# A minibinder on the strand edge of a bacterial NIPSNAP protein

## The starting interface

The starting design is a 68-residue minibinder that lays its first strand alongside a strand of its target, a bacterial NIPSNAP domain-containing protein. All structures and binding effects here are computed predictions, with no experimental measurements behind them.

Target sequence: MIYDHRTYTCRPGTIRKHLTLYGEHGFDVQRRHLGEPIVYGAVETGDVNSYVHIWCYDDAADRAARRAALAADPEWQVYLKRSAEAGYLVSQVNQLLAPVPFFTPKRG

Starting binder: DVVEPLGQEMTREDGKVRIKARDEDGKEYEFTVDDDDLNNAFTDGFLVIPVRDADGKEVAKFKISAFD

Folding the sequences together gives this model.
Amino acid sequence: MIYDHRTYTCRPGTIRKHLTLYGEHGFDVQRRHLGEPIVYGAVETGDVNSYVHIWCYDDAADRAARRAALAADPEWQVYLKRSAEAGYLVSQVNQLLAPVPFFTPKRG
Amino acid sequence: DVVEPLGQEMTREDGKVRIKARDEDGKEYEFTVDDDDLNNAFTDGFLVIPVRDADGKEVAKFKISAFD
């Protein structure tokens, strides 16, 4: 089991517009391929132009297969095109995490 | 021999996108692509980028998606 922790940063003043775009065109298709995220949230203190989500996979091969299926989905490609045209995103970073033996997150 | 990186960082800067990527052995790569090239990768969802050493020899190919 691995987690993929992802942080996205938007141009100042655009994060609400971006999350509206993502919620309308990206979230359902991403969830259909990747499963329910462990966490999805916008930063409230610190860099308020950023948001975070965390996905769970069986292993790196599972992550690669699910991400390839997502990339091939025409609905996801529509979201990517709309996001590129809007130009709200200015950075994104991911970190792969290993679970620790004393904690298992609940799927909510 | 096309690899999807396990970890990557992408930052948009002056019409360019700076990318740091990490393979499964933990080796880091840094390269820059034009923003237009990355955004126009949507036809198959990916941009395939050769990474070269100081001698100009290709050492990897990376499959990079658009900002998502």

Binder Gln8, Met10 and Arg12 pair backbone to backbone with target Asn94, Gln92 and Val90. At the binder's C-terminus, Phe67 lies against target Leu89 through Gln92, while Asp68 forms a salt bridge with target Arg6 and hydrogen bonds with target Tyr8, Tyr79 and Gln92. Binder Glu4, Asn39, Phe42 and Phe46 reach the target's helices. Each mutant is built from, and compared with, the best design so far.

## The paired strand and its flanking loops

Gln8→Glu, in the binder's first strand, ranks higher and is carried forward. Both residues make the same backbone hydrogen bonds with target Asn94. Elsewhere, binder Glu4 gains packing against target Arg67, and Thr43 gains a backbone hydrogen bond to target Gln77. The new negative charge may suit nearby target Arg6, though this model shows no salt bridge between them.

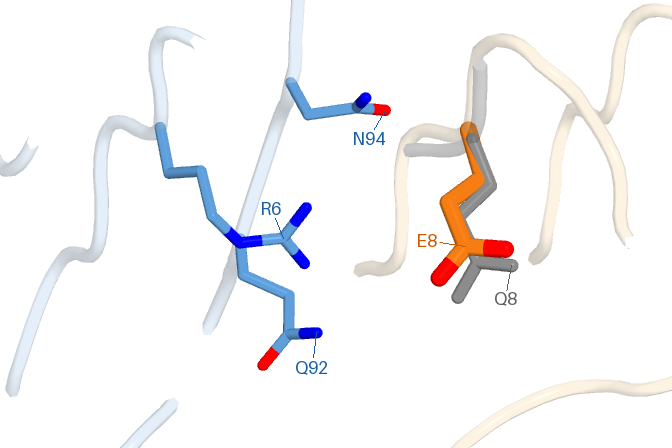
Gln8→Glu beside target Arg6, Gln92 and Asn94, with the old side chain gray, the new one orange and target residues blue. In every panel, a dashed line is a polar contact in that particular model; a bond that most other predictions lack is treated as absent in the text.

The combination Glu4→Asp, Leu6→Gln, Phe67→Tyr and Asp68→Asn is predicted to diminish binding. Asp4 keeps the salt bridge to target Arg67 but loses the packing, while Gln6 still meets target Leu96. Tyr67 trades contact with target Gln92 for a hydrogen bond to the target's Val90 backbone. Asn68 loses target Tyr8, Trp76 and Gln92, making the disrupted terminal network a plausible cause, though it is not isolated.

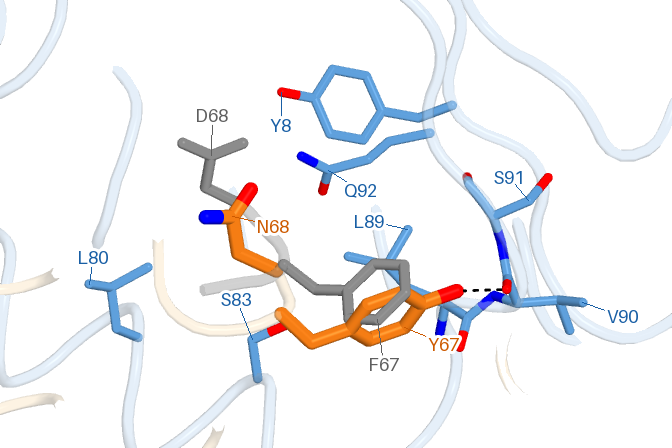
Asp68→Asn and Phe67→Tyr near target Tyr8 and Leu89 through Gln92.

With Pro5→Val, Leu6→Ile, Glu8→Asp and Asn39→Leu, the design ranks far lower. No reliable binding arrangement emerges, so new contacts cannot be read. Previously, Leu6 and Glu8 held the strand against target Leu96 and Asn94, and the helical Asn39 touched target Ala84.

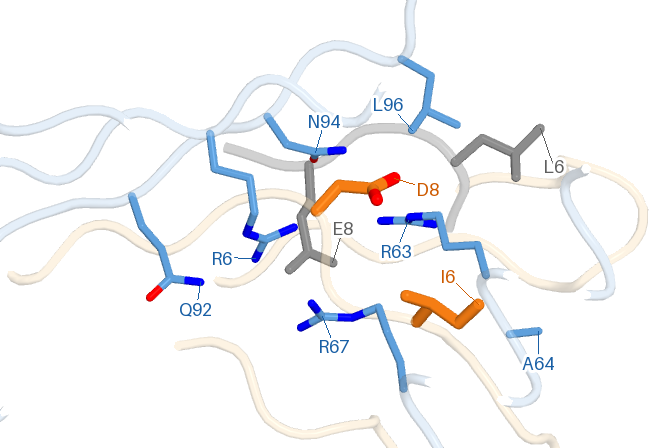
Glu8→Asp and Leu6→Ile with target Arg6, Asn94 and Leu96.

The loop mutations Glu4→Asp, Thr43→Asn and Gly45→Asp together rank lower. The shorter Asp4 only grazes target Arg67, without a salt bridge. Asn43 drops the hydrogen bond to target Gln77, and Asp45 finds no lasting partner. Both Asp4 mutants lose packing on that arginine, suggesting that glutamate's extra length is useful.

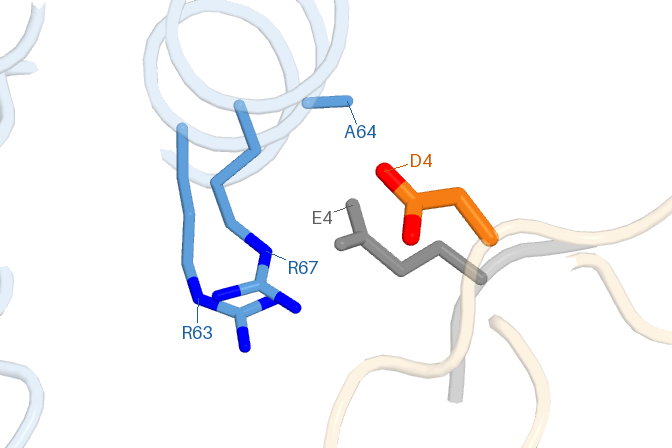
Glu4→Asp facing target Arg63, Ala64 and Arg67.

Arg12→Ala, Ala66→Leu and Phe67→Leu are predicted to diminish binding sharply, and the binder's placement becomes uncertain. The mutant removes both the arginine that bonds to the target's Leu89 backbone and the aromatic ring lying over the same stretch. Either loss could matter, as could the added bulk at binder position 66.

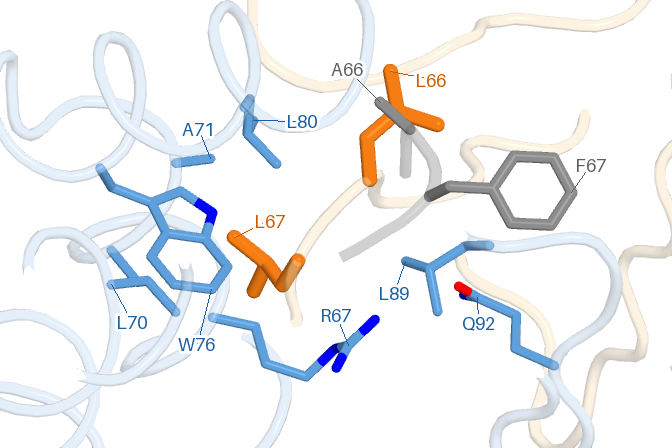
Phe67→Leu and Ala66→Leu, laid onto the earlier design's pose, near target Trp76, Leu80, Leu89 and Gln92.

A mutant carrying Leu6→Tyr, Glu9→Asp, Phe42→Leu and Gly45→Glu ranks far lower. Before these changes, Leu6 and Glu9 rested on target Leu96 and Val93, and Phe42 on target Leu80 and Lys81. Without a dependable model of the new complex, strand and loop effects cannot be separated.

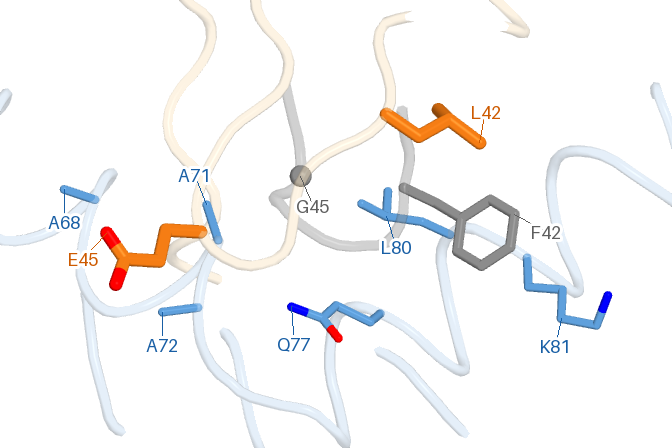
Phe42→Leu and Gly45→Glu, overlaid on the earlier pose, with target Ala71, Gln77, Leu80 and Lys81.

## Side chains along the first strand

Met10→Val alone ranks lower. Valine keeps the backbone pairing and packing with target Gln92. Binder Glu8 gains a salt bridge to target Arg6, and both Glu8 and Ser65 gain hydrogen bonds to target Gln92. However, Asn39 and Phe42 lose their hold on target Ala84, Leu80 and Lys81, which suggests that the binder shifts away from that helix.

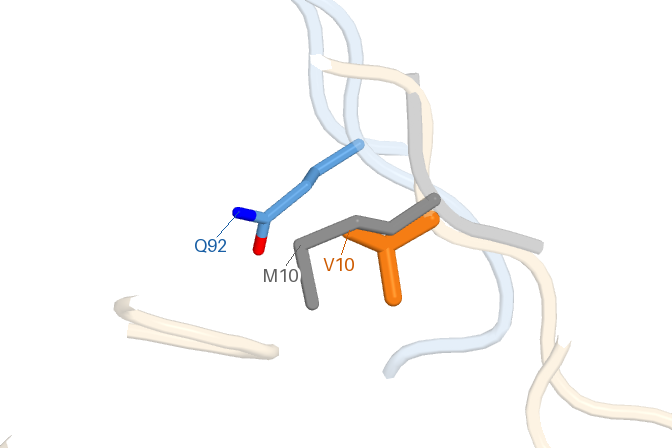
Met10→Val against target Gln92.

Met10→Ile leaves predicted binding about unchanged, so methionine stays. Isoleucine preserves the contacts with target Gln92 and brings the same polar gains as valine. Binder Phe42 again loses its packing, and Thr43 its bond to target Gln77, but Asn39 stays on target Ala84. Losing the Phe42 contacts therefore seems insufficient to explain valine's result.

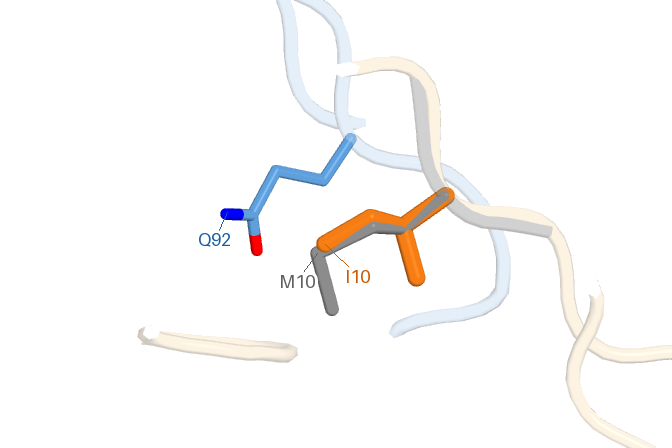
Met10→Ile against target Gln92.

Together, Leu6→Thr, Met10→Leu and Asp44→Thr rank far lower and yield no trustworthy complex. Leu6 and Met10 had packed against target Leu96 and Gln92, whereas Asp44 only brushed the target. The strand mutations are thus the likelier cause, though this is unproven.

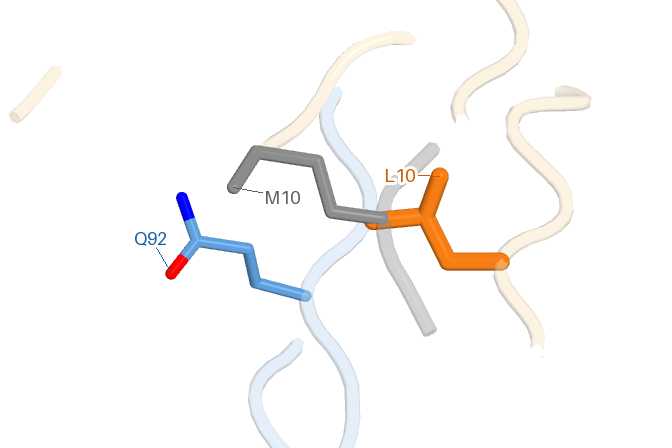
Met10→Leu, superimposed on the earlier pose, beside target Gln92.

The single mutation Arg12→Phe is predicted to diminish binding greatly, leaving the binder without a well-defined position. Arginine packed against target Val90 and donated a side-chain hydrogen bond to the target's Leu89 backbone. A phenyl ring cannot make that bond, which may be what secures this end of the paired strand.

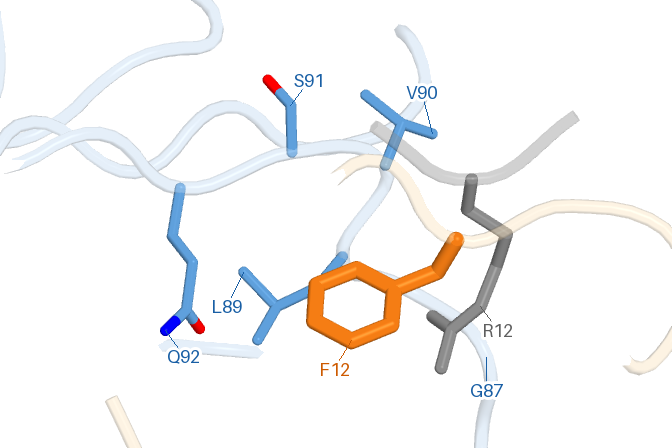
Arg12→Phe near target Gly87, Leu89 and Val90.

## The strand and the helix-facing loop

Gly7→Tyr, Glu9→His and Phe42→Ala are predicted to boost binding, and all three join Glu8 in the best design so far. Tyr7 rests on target Val93, where glycine offered no side chain, and His9 keeps its predecessor's contact with that valine. Ala42 retains target Leu80 but gives up Lys81, while binder Met10 gains a backbone hydrogen bond to target Ser91. Covering the hydrophobic valine with a ring is a reasonable explanation, but no mutation here is tested alone.

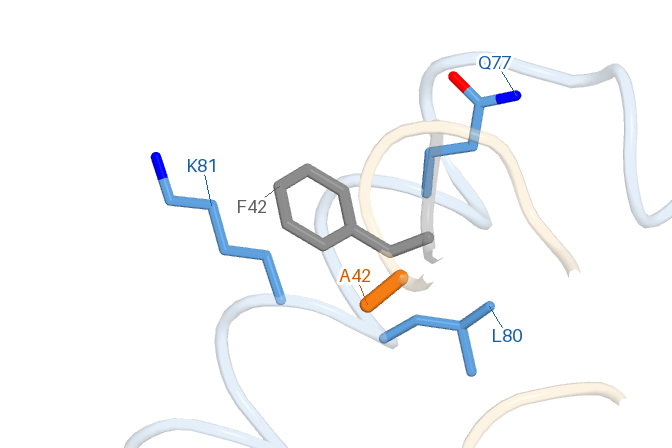
Phe42→Ala facing target Gln77, Leu80 and Lys81.

Next, Tyr7→Pro, Glu8→Gln and Ala42→Phe rank far lower, with no convincing docked structure. The tyrosine that covered target Val93 is gone, and proline, lacking a backbone NH, generally fits poorly within a strand. The other two mutations restore starting residues and may also contribute.

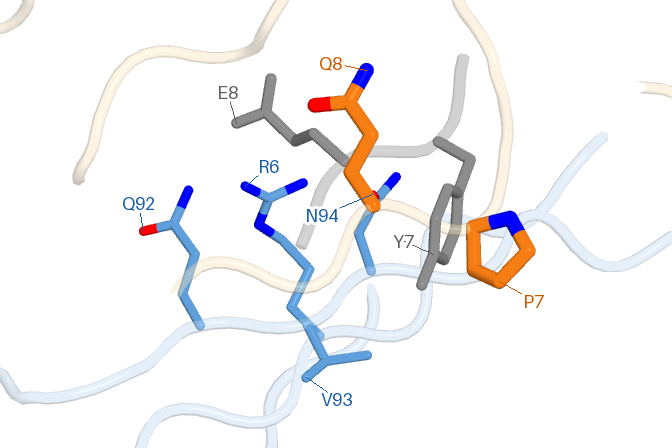
Glu8→Gln and Tyr7→Pro with target Arg6, Gln92, Val93 and Asn94.

Combining Pro5→Val, Tyr7→Ile and Ala42→Phe greatly diminishes predicted binding, and the interface cannot be modelled reliably. Isoleucine suits strands, so poor strand geometry at position 7 is an unlikely explanation here. This mutant and the previous one both remove the ring from target Val93 and restore bulk near target Leu80, leaving those effects entangled.

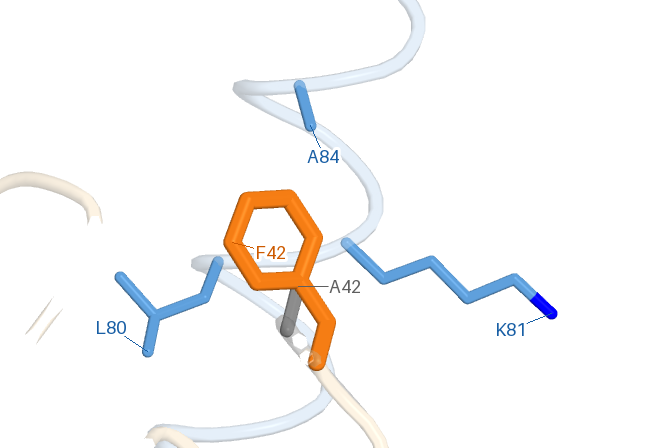
Ala42→Phe beside target Leu80, Lys81 and Ala84.

With Met10→Gln, the design ranks lower. Glutamine still pairs with and lies against target Gln92, but the backbone hydrogen bond to target Ser91 disappears. Taken with valine and isoleucine, this suggests a preference for a fairly large nonpolar side chain.

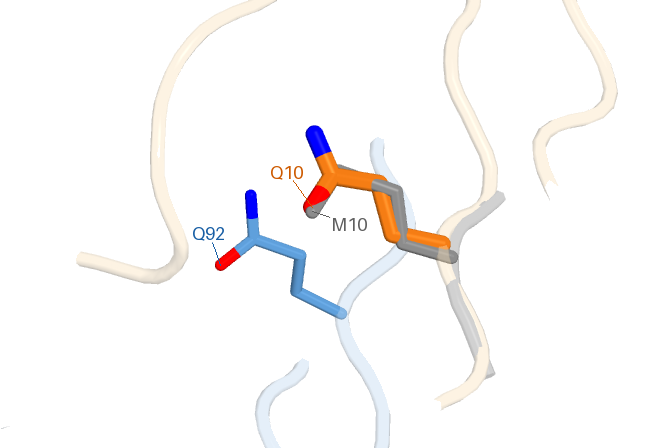
Met10→Gln next to target Gln92.

## The C-terminal tail and surrounding contacts

Ala42→Tyr, Gly45→Met and Phe67→Trp are predicted to diminish binding. Tyr42 adds target Lys81, Met45 reaches target Ala71 and Ala72, and Trp67 covers the same residues as phenylalanine. Yet backbone hydrogen bonds are lost from Met10 to target Ser91 and from Asp68 to target Tyr79. The added bulk may disturb the polar fit more than the extra packing repays.

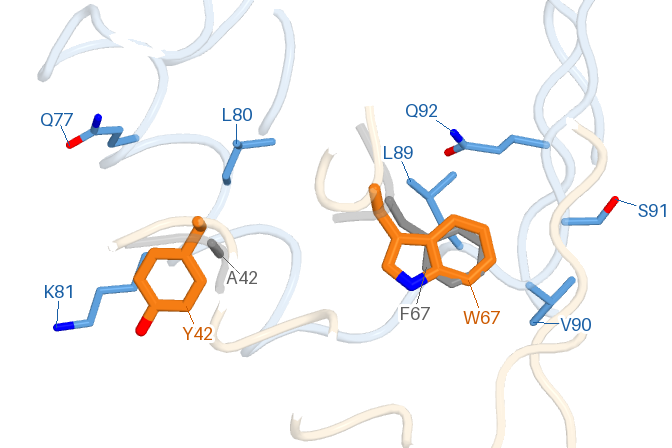
Phe67→Trp and Ala42→Tyr with target Leu80, Lys81 and Leu89 through Gln92.

The mutant with Glu4→Tyr, Arg12→Asn, Phe67→Asn and Asp68→Gln ranks far lower, and its binding mode is unresolved. It removes the acids that faced target Arg67 and Arg6, along with the arginine and ring that met target Leu89 and Val90. Several anchors probably weaken at once.

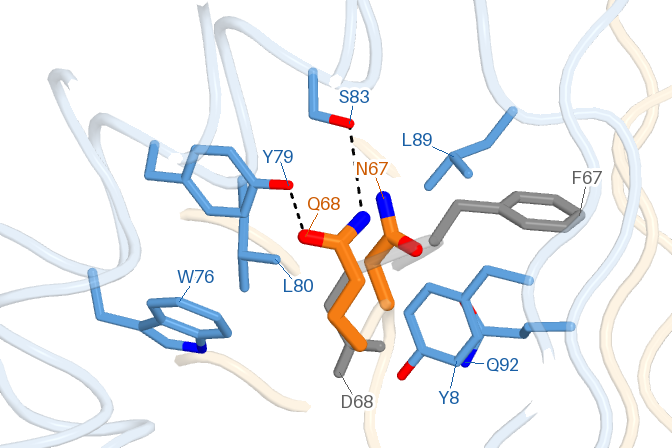
Asp68→Gln and Phe67→Asn among target Tyr8, Trp76, Tyr79, Leu89 and Gln92.

Pro5→Ala, His9→Tyr and Arg12→Leu sharply diminish predicted binding, giving no credible placement. Like phenylalanine, leucine cannot replace arginine's side-chain hydrogen bond to the target's Leu89 backbone. That loss could suffice, although the changes near target Arg63 and Val93 may add to it.

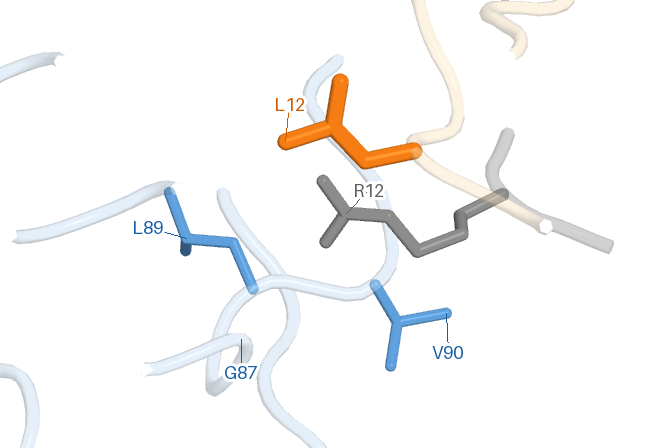
Arg12→Leu beside target Gly87, Leu89 and Val90.

Introducing Glu4→Arg, Glu8→Gln and Ala42→Val makes the design rank far lower. Arg4 loses the salt bridge and packing with target Arg67 and merely skims target Ala64. Gln8 and Val42 keep the contacts with target Asn94 and Leu80. Repulsion between the arginines is a likely factor, perhaps compounded by undoing the favorable glutamate at position 8.

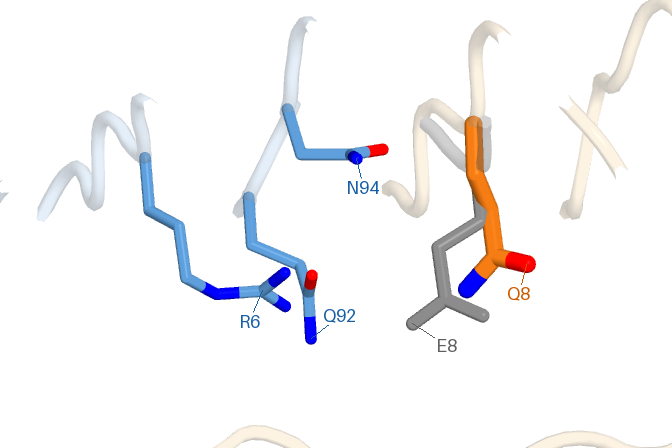
Glu8→Gln near target Arg6, Gln92 and Asn94.

Leu6→Val, Thr43→Asp, Ser65→Ala and Ala66→Pro are predicted to boost binding greatly, and all are kept. Val6 preserves the contacts with target Asn94 and Leu96, Asp43 makes a backbone hydrogen bond to target Gln77, and Ala65 lightly touches target Arg67. Pro66 settles against target Leu80 and Asp68 gains packing on target Tyr8, though Met10 loses its bond to target Ser91. Proline may stiffen the tail in a favorable shape, but the gain belongs to the whole set.

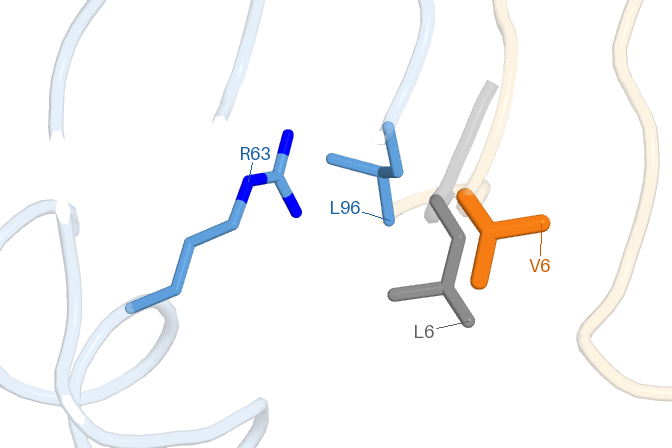
Leu6→Val with target Arg63 and Leu96.

## The whole interface

This last mutant is the best design overall, ranking far higher than the start with a confidently predicted interface. It carries Leu6→Val, Gly7→Tyr, Gln8→Glu, Glu9→His, Phe42→Ala, Thr43→Asp, Ser65→Ala and Ala66→Pro.

Final binder: DVVEPVYEHMTREDGKVRIKARDEDGKEYEFTVDDDDLNNAADDGFLVIPVRDADGKEVAKFKIAPFD

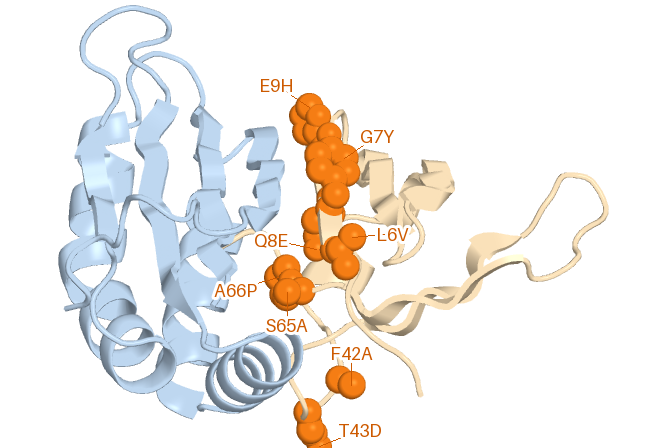
The final complex, with the target pale blue, the binder pale orange and side chains that differ from the start as orange spheres.

The predictions favor a binder strand paired with target Val90, Gln92 and Asn94. Single mutations support glutamate at binder position 8, a sizeable nonpolar residue such as methionine or isoleucine at 10, and arginine at 12 to reach the target's Leu89 backbone.

Less directly, the combined mutants favor binder Glu4 opposite target Arg67, Tyr7 and His9 over target Val93, and an aliphatic residue at 6 against target Leu96. They also favor small residues at binder positions 42 and 45, with Asp43 between them, and a Pro66, Phe67, Asp68 tail that places an acid beside target Arg6 and Tyr8.

The predictions argue against replacing binder Arg12, shortening or reversing the charge of Glu4, neutralizing Asp68, and adding loop bulk that gains packing at the expense of backbone hydrogen bonds.